User: An exposed phenylalanine sits among acidic side chains on a helix of my target, a tetratricopeptide TPR_1 repeat-containing protein from Caldicellulosiruptor. How does my nanobody meet this site?

Target: MAEWWEIKLNPKKLKKMIETKLEEIKNDERYGIMDNFAFIAAGRYYMYLGDFEEGKKYILKAIEVKKKDIDTFIKECGYESEAVAINKVRLAKMYRWVGEMDKLKQECLEAANIFRKIYEEEKKTDSVLVLYPDSSRDFYVAWSAAEYYLGNYQMAVDVEKIYAKNTFGIVSSGLAEYILKKDVQALKNQIKILVEGIIEFKCAPNYDTNVYDPWHWYEEAKKIAGLPGIFSLFDLSPPLLPIW

Starting nanobody: QVQLQESGGGLVQAGGSLRLSCTTSGFTPSDVVDSWFRQAPGEEREFVGAIDSSGFRTDYADSVEGRFTISRDNAKNTFYLQMNSLKTEDTAVYYCARLYGDFGKARHPNAYHVWGQGTQVTVSS

Predicted starting complex, target first:
Amino acid sequence: MAEWWEIKLNPKKLKKMIETKLEEIKNDERYGIMDNFAFIAAGRYYMYLGDFEEGKKYILKAIEVKKKDIDTFIKECGYESEAVAINKVRLAKMYRWVGEMDKLKQECLEAANIFRKIYEEEKKTDSVLVLYPDSSRDFYVAWSAAEYYLGNYQMAVDVEKIYAKNTFGIVSSGLAEYILKKDVQALKNQIKILVEGIIEFKCAPNYDTNVYDPWHWYEEAKKIAGLPGIFSLFDLSPPLLPIW
Amino acid sequence: QVQLQESGGGLVQAGGSLRLSCTTSGFTPSDVVDSWFRQAPGEEREFVGAIDSSGFRTDYADSVEGRFTISRDNAKNTFYLQMNSLKTEDTAVYYCARLYGDFGKARHPNAYHVWGQGTQVTVSS
């Protein structure tokens, strides 16, 4: 019997999902393509299969691809651009999965500085960012995540107030609020919602780059709560809001 | 700077089909949005459809949904617009474009960073 907070994955299905992603990677390599989506998926699937060394190997490959992507975005859009900031947060999430906490925080700090600057500048104009915040979902979700990882919990909550006027909550903002208020029951409820959503929508453990990466936030919520999970294997810091 | 080049435009009879291609000057980075817009004479550019670099997320204007399909082949650095059941109202210059960032901005032409030169599509009755 699984615990109420636990998701058990079928090892045969995981192995088949891995085989599919390895075939995709092999085919992409024939054409010189380096697809970080396939690397992240393979890496996470291996980790849930219990092969953490192989899982880490593939996440490290995804990190190298994302670093090249960021170099491209700097050239095309400038350093202080939304594309750069969002992708630094995507990179930071990959560092989370391999336990590189100092690098995660560095990328989040750089991203948060860019997000804050862009928001303050665009607040003064009729920009898409300000007038249509639901069209800028990736911006606000990534900004909240960066502030959350920096420990700027009130800022992560404030970011949601801008975006959630239009109906959807940001998981990192919720987690930040539960930590600020020491609200253990809300944290338990968030974990339950993530588990139920993953199961109901049959979400694979691969990533959603932008809006709904429920497996990432499920692992983060467990780490905060002091529950076993992928992040507790190589992040030995104490839980921020233990539920036990 | 990446460059985008449209091809495949031309004259086609109503009810016919046409496939446009947009070739990019380098490999597609992860997490970009590639799209098609069109502009009839005297009109503003109109969103047609968008696809992300993975191919999983797509979006279409209501006026073309069910008739047009956007797809991509990253091995060829190309994305496509398959246009079926063409109408005279589809006559326009078609532009490909690239957005670095948020897919939620795909319908907003002012968000796009790079544009192609355009290819004429003419649908005759």

Reply: Every structure here, like every gain, loss or tie, is a computed estimate rather than a measurement. Numbering runs sequentially along each chain, without an antibody scheme.

That phenylalanine is target F73, and the binder rests P29 and V32 of CDR1 and Y100 of CDR3 against it. Nearby, binder D31 forms salt bridges with target K66 and R90. Further along CDR3, D102, K105 and H108 meet a second target patch, which includes E82, V128, Y132 and S135 through F139.

User: What does R57N+Y100H do to the binder?

Reply: Predicted affinity falls sharply, so the starting design stays. R57 in CDR2 only grazes target N210, whereas Y100 lies against target F73, E76 and C77. The candidate cannot be placed reliably, so its new contacts are unknown. A smaller, more polar ring at 100 may cover that helix poorly, but the two swaps are not separated.

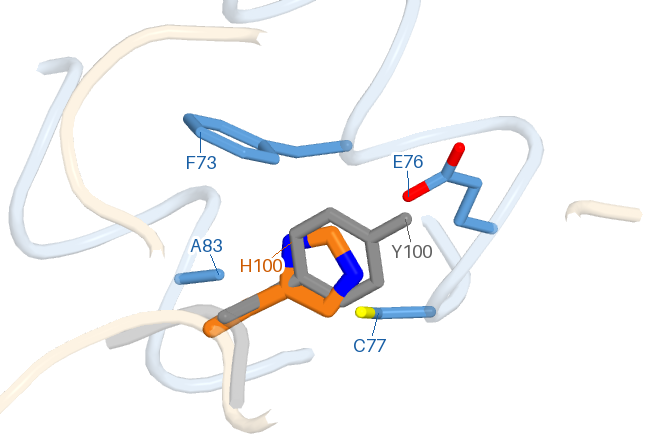
Y100H beside target F73, E76, C77 and A83, with the old side chain gray, the new one orange and target residues blue. Here and below, any dashes link polar atoms that lie close in one sampled model; a bond that most other predictions lack is treated as absent in the text.

User: And K105V, in CDR3?

Reply: The calculation strongly disfavors it. K105 forms a salt bridge with target E82, lies along V128 and S136, and shares a backbone hydrogen bond with S135. With valine, no dependable binding geometry emerges. The short, branched side chain presumably lacks both the reach and the charge that suit this spot.

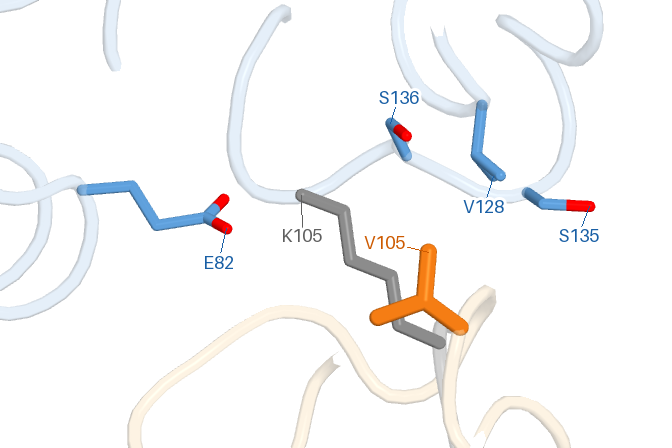
K105V with target E82, V128, S135 and S136.

User: How does H108F fare?

Reply: It scores above the start and becomes the best design so far. Histidine contacts target V128 and Y132 and hydrogen-bonds to S135. Phenylalanine gives up that bond and rests against all three. A nonpolar ring probably suits the valine and tyrosine well enough to outweigh the loss.

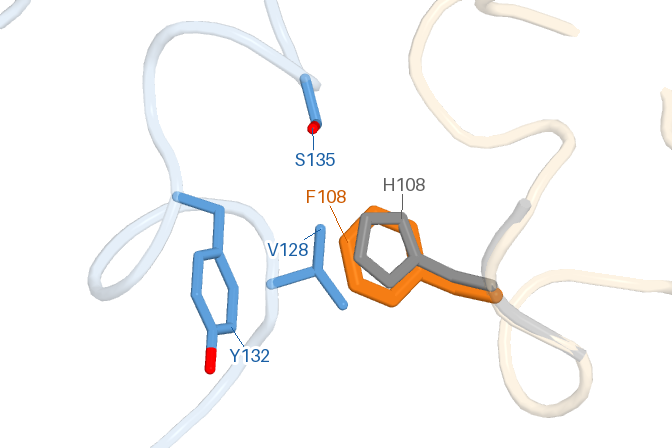
H108F with target V128, Y132 and S135.

User: With F108 in place, what about R57K?

Reply: The modelled interaction gets weaker, so arginine stays. R57 brushes target D138 and N210, while lysine brushes only N210, and binder Q1 also loses its contact with target E76. Arginine's longer reach toward the aspartate may matter, though such faint contacts explain little.

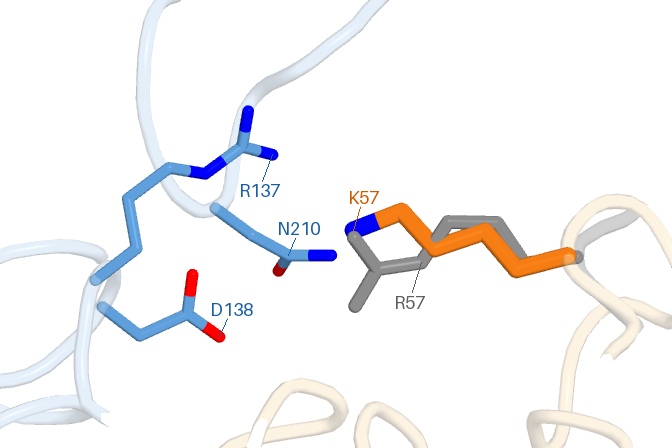
R57K with target R137, D138 and N210.

User: What happens with D102N?

Reply: This candidate scores below the best design so far and is dropped. D102 sits near two target acids, E82 and D138, which might seem a liability. But it also contacts S136 and D138 and hydrogen-bonds to the backbone of R137, D138 and F139. Asparagine instead touches and hydrogen-bonds to E82. A carboxylate is a good partner for backbone NH groups, and that likely outweighs the repulsion.

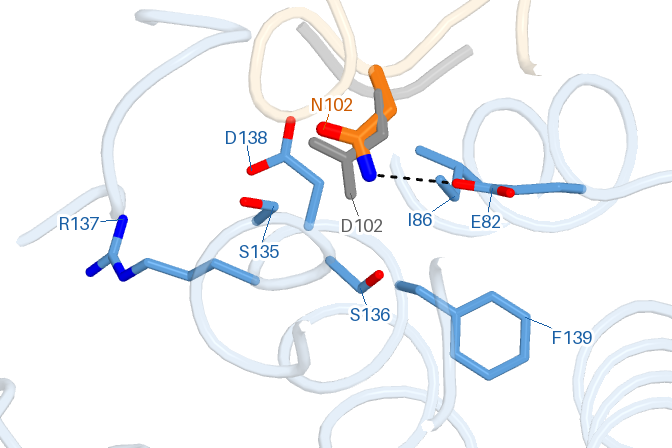
D102N with target E82, I86 and S135 through F139.

User: How about F103K+N110Q, both in CDR3?

Reply: Predicted affinity rises greatly, and both swaps join F108 in the best design so far. F103 hardly reaches target D138, whereas K103 hydrogen-bonds to it through its own backbone, despite lying near the positive target R90. N110 has no lasting contact, but the longer Q110 reaches target V128. Binder P29 loses its contact with target D69. Either new interaction could account for the gain, so the credit belongs to the pair.

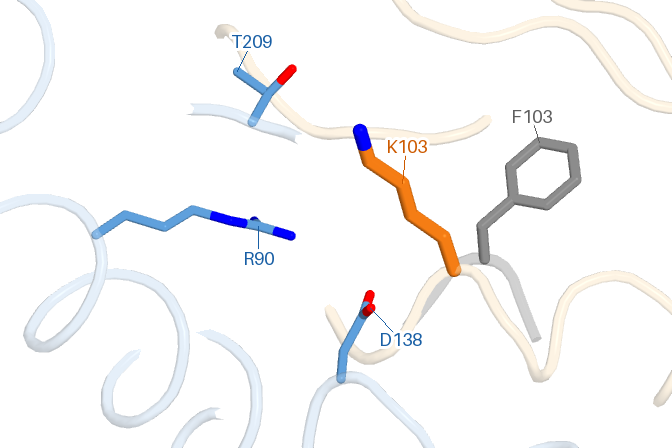
F103K with target R90, D138 and T209.

User: What comes of D31S+Y100G?

Reply: It is heavily disfavored by the calculation, and neither swap is kept. Serine removes the charge that pairs with target K66 and R90, and glycine removes the ring covering target F73, E76 and C77. The candidate has no trustworthy placement, and either loss might be responsible.

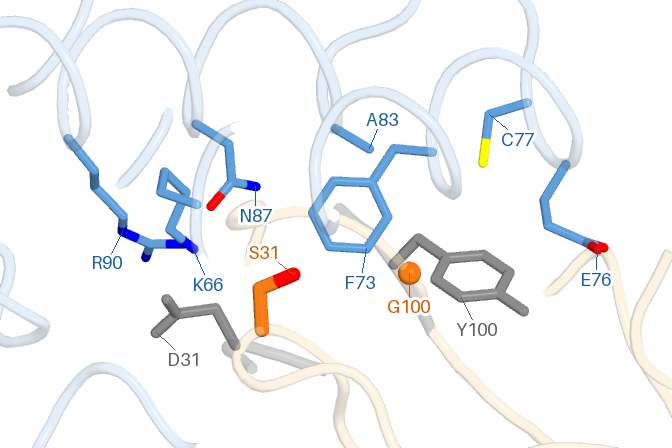
D31S+Y100G laid onto the earlier design's pose, with target K66, F73, E76, C77 and R90.

User: And G101M+Q110M?

Reply: The modelled interaction gets much weaker, so the pair is discarded. G101 skims target E82, A83 and I86, while methionine presses against E82 and A83. M110 keeps the contact with target V128. Two hydrogen bonds from the binder's backbone disappear, D102 to target E82 and K103 to target D138, suggesting that bulk at 101 displaces the loop.

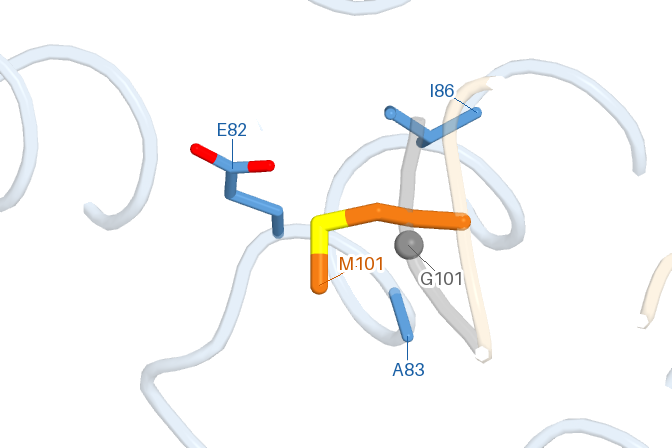
G101M with target E82, A83 and I86.

User: Where does Y100F+K103F land?

Reply: Far below the best design so far. F100 touches the same target residues as tyrosine. Restoring F103 loses the backbone bond to target D138, and binder D102 loses its bond to target E82, although binder S30 gains a contact with target F37. This points toward position 103, but a cost from losing the tyrosine hydroxyl cannot be excluded.

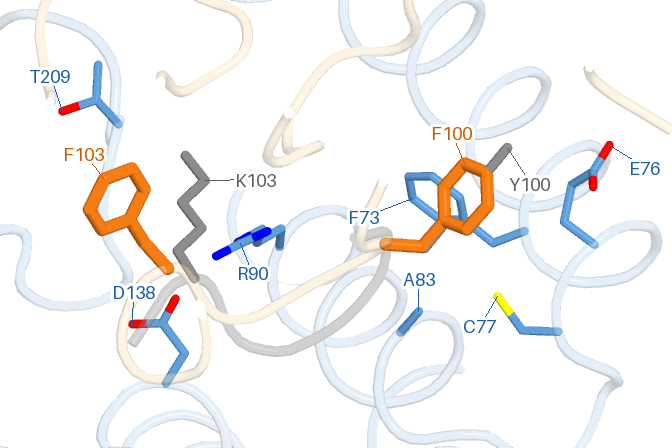
Y100F+K103F with target F73, E76, C77, R90 and D138.

User: What does F108S+H113F give?

Reply: A steep fall in predicted affinity, so both are set aside. S108 holds none of the ring's contacts with target V128, Y132 and S135, and binder K105 and Q110 also come away from V128. At the end of CDR3, F113 touches target C77 just as histidine does. The missing ring at 108 is the likelier cause.

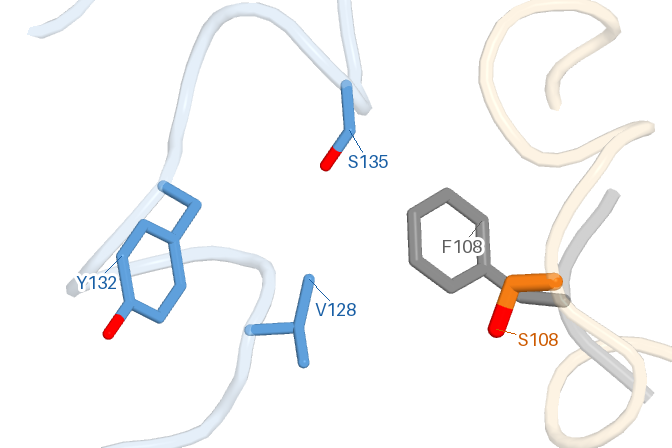
F108S with target V128, Y132 and S135.

User: What about G101I alone?

Reply: The calculation disfavors it by a wide margin. Isoleucine leans on target E82 and A83, and binder G104 gains a backbone bond to target S135, but the backbone bonds from binder D102 and K103 vanish again. This isolates position 101: the loop seems to need glycine's small size or backbone freedom more than extra packing.

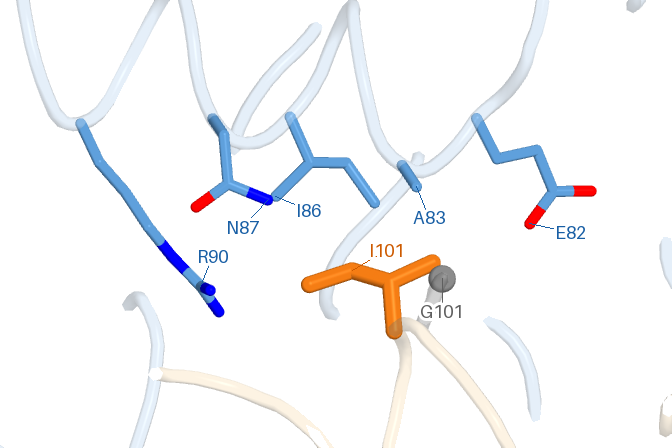
G101I with target E82, A83, I86, N87 and R90.

User: How does F108M compare?

Reply: It scores below the best design so far, so F108 stays. Methionine keeps target V128 and S135 but misses Y132. Binder Q110 also loses V128, while binder P29 regains target D69. Being nonpolar is apparently not enough, and a flat ring may fit better against the tyrosine.

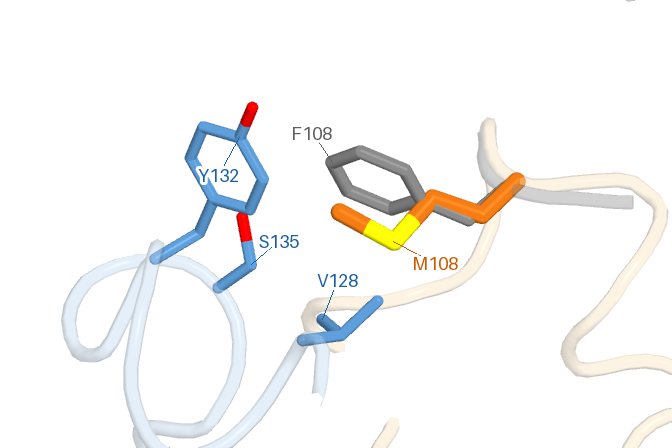
F108M with target V128, Y132 and S135.

User: And F27V+G101L?

Reply: Predicted affinity falls a long way, and neither swap is carried forward. F27 in CDR1 only grazes target G32, and G101 lies close to target E82, A83 and I86. No reliable complex emerges for the candidate. Crowding by leucine would fit the other results at 101, though valine may contribute.

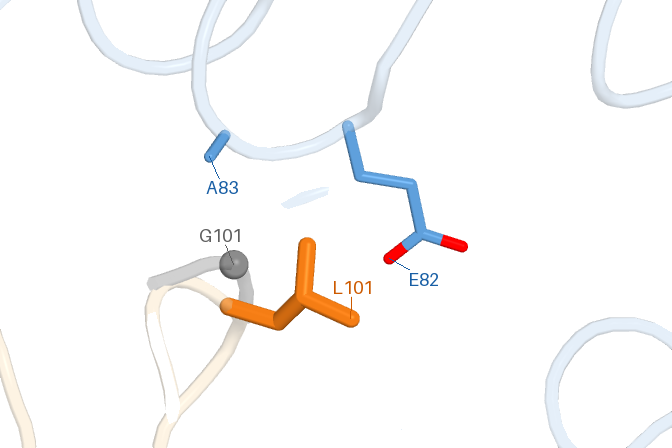
G101L with target E82 and A83.

User: What is the effect of G104A?

Reply: The modelled interaction is about unchanged, and glycine is retained. G104 lightly touches target S135 and D138, while alanine settles against S135 and R137. There seems to be room for a methyl group here, but the added contact brings no clear benefit.

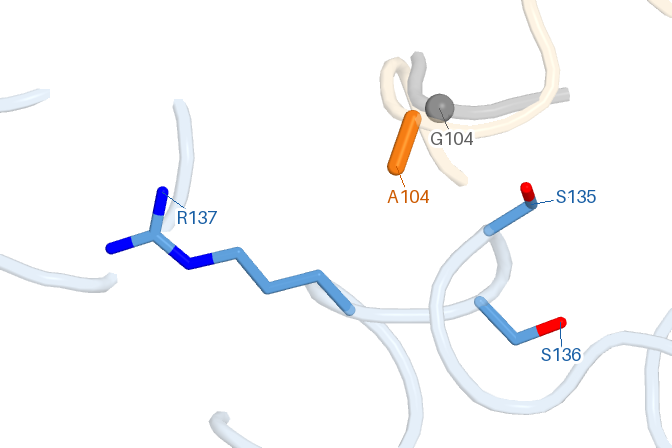
G104A with target S135, S136 and R137.

User: How does P29N+K103L do?

Reply: It scores far below the best design so far. P29 rests on target F73, and K103 supplies the backbone bond to target D138. The candidate's placement is too uncertain to show what replaces them. Asparagine may loosen CDR1, or leucine may disturb CDR3, but the effects cannot be told apart.

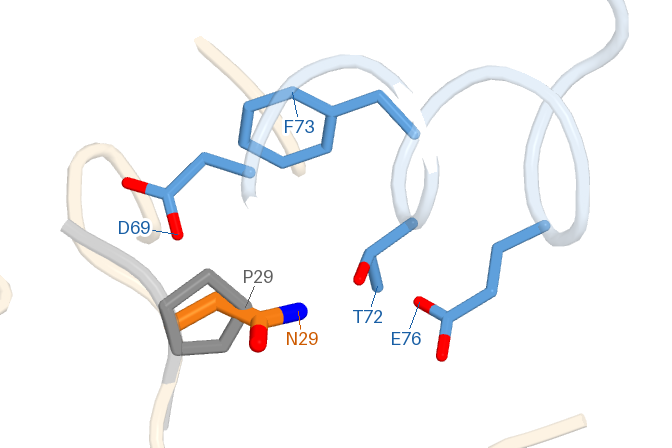
P29N with target D69, T72, F73 and E76.

User: What about F27I+F56Y?

Reply: The pair is favored by the calculation and is carried forward. I27 grazes target G32 much as phenylalanine does. In CDR2, F56 has no persistent contact, while tyrosine, with its added hydroxyl, just reaches target E24. These marginal contacts do not explain the gain or show which swap provides it.

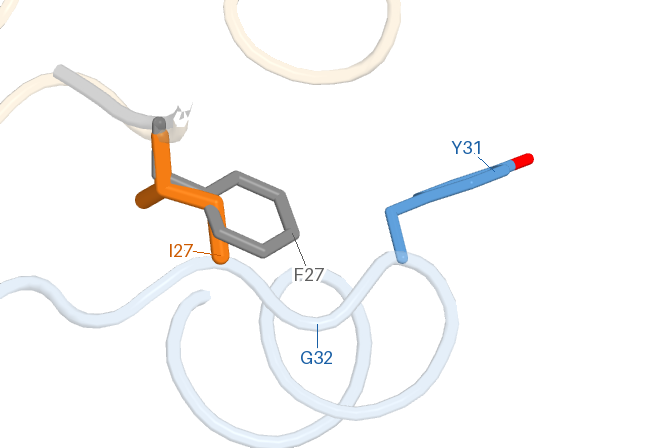
F27I with target Y31 and G32.

User: Which design is best overall?

Reply: The one carrying F27I+F56Y+F103K+H108F+N110Q. It scores far above the start, and its interface is predicted with confidence.

Final nanobody: QVQLQESGGGLVQAGGSLRLSCTTSGITPSDVVDSWFRQAPGEEREFVGAIDSSGYRTDYADSVEGRFTISRDNAKNTFYLQMNSLKTEDTAVYYCARLYGDKGKARFPQAYHVWGQGTQVTVSS

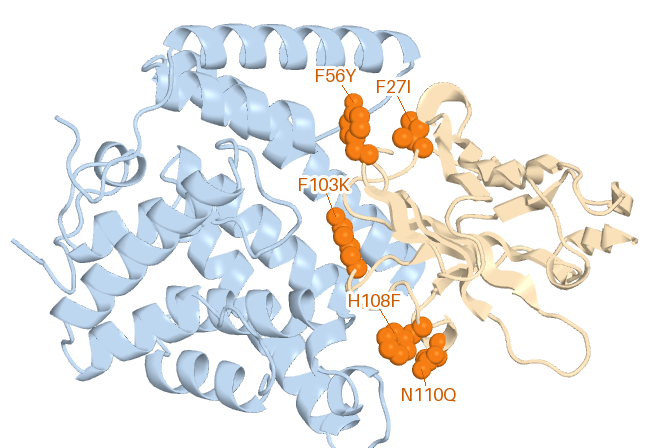
The whole final complex, with the target pale blue, the binder pale orange and side chains that differ from the start as orange spheres.

User: So what does this target want from a binder?

Reply: The predictions favor a CDR3 that fits closely around target E82 and S135 through F139. That means glycine at binder position 101, aspartate at 102 to meet the target's backbone, and lysine at 105 to pair with E82. At 108, a nonpolar aromatic ring against target V128 and Y132 does best. K103 and Q110 are favored as a pair, as are I27 and Y56 at the rim.

The best design also keeps P29 and Y100 on target F73, and D31 paired with target K66 and R90, although the evidence for these comes only from double swaps.

The predictions argue against bulk at 101, removing the charge at 102 or 105, losing the ring at 108, and trading R57 for lysine. Extra packing alone is no guarantee of higher predicted affinity, especially when it costs the loop its backbone hydrogen bonds.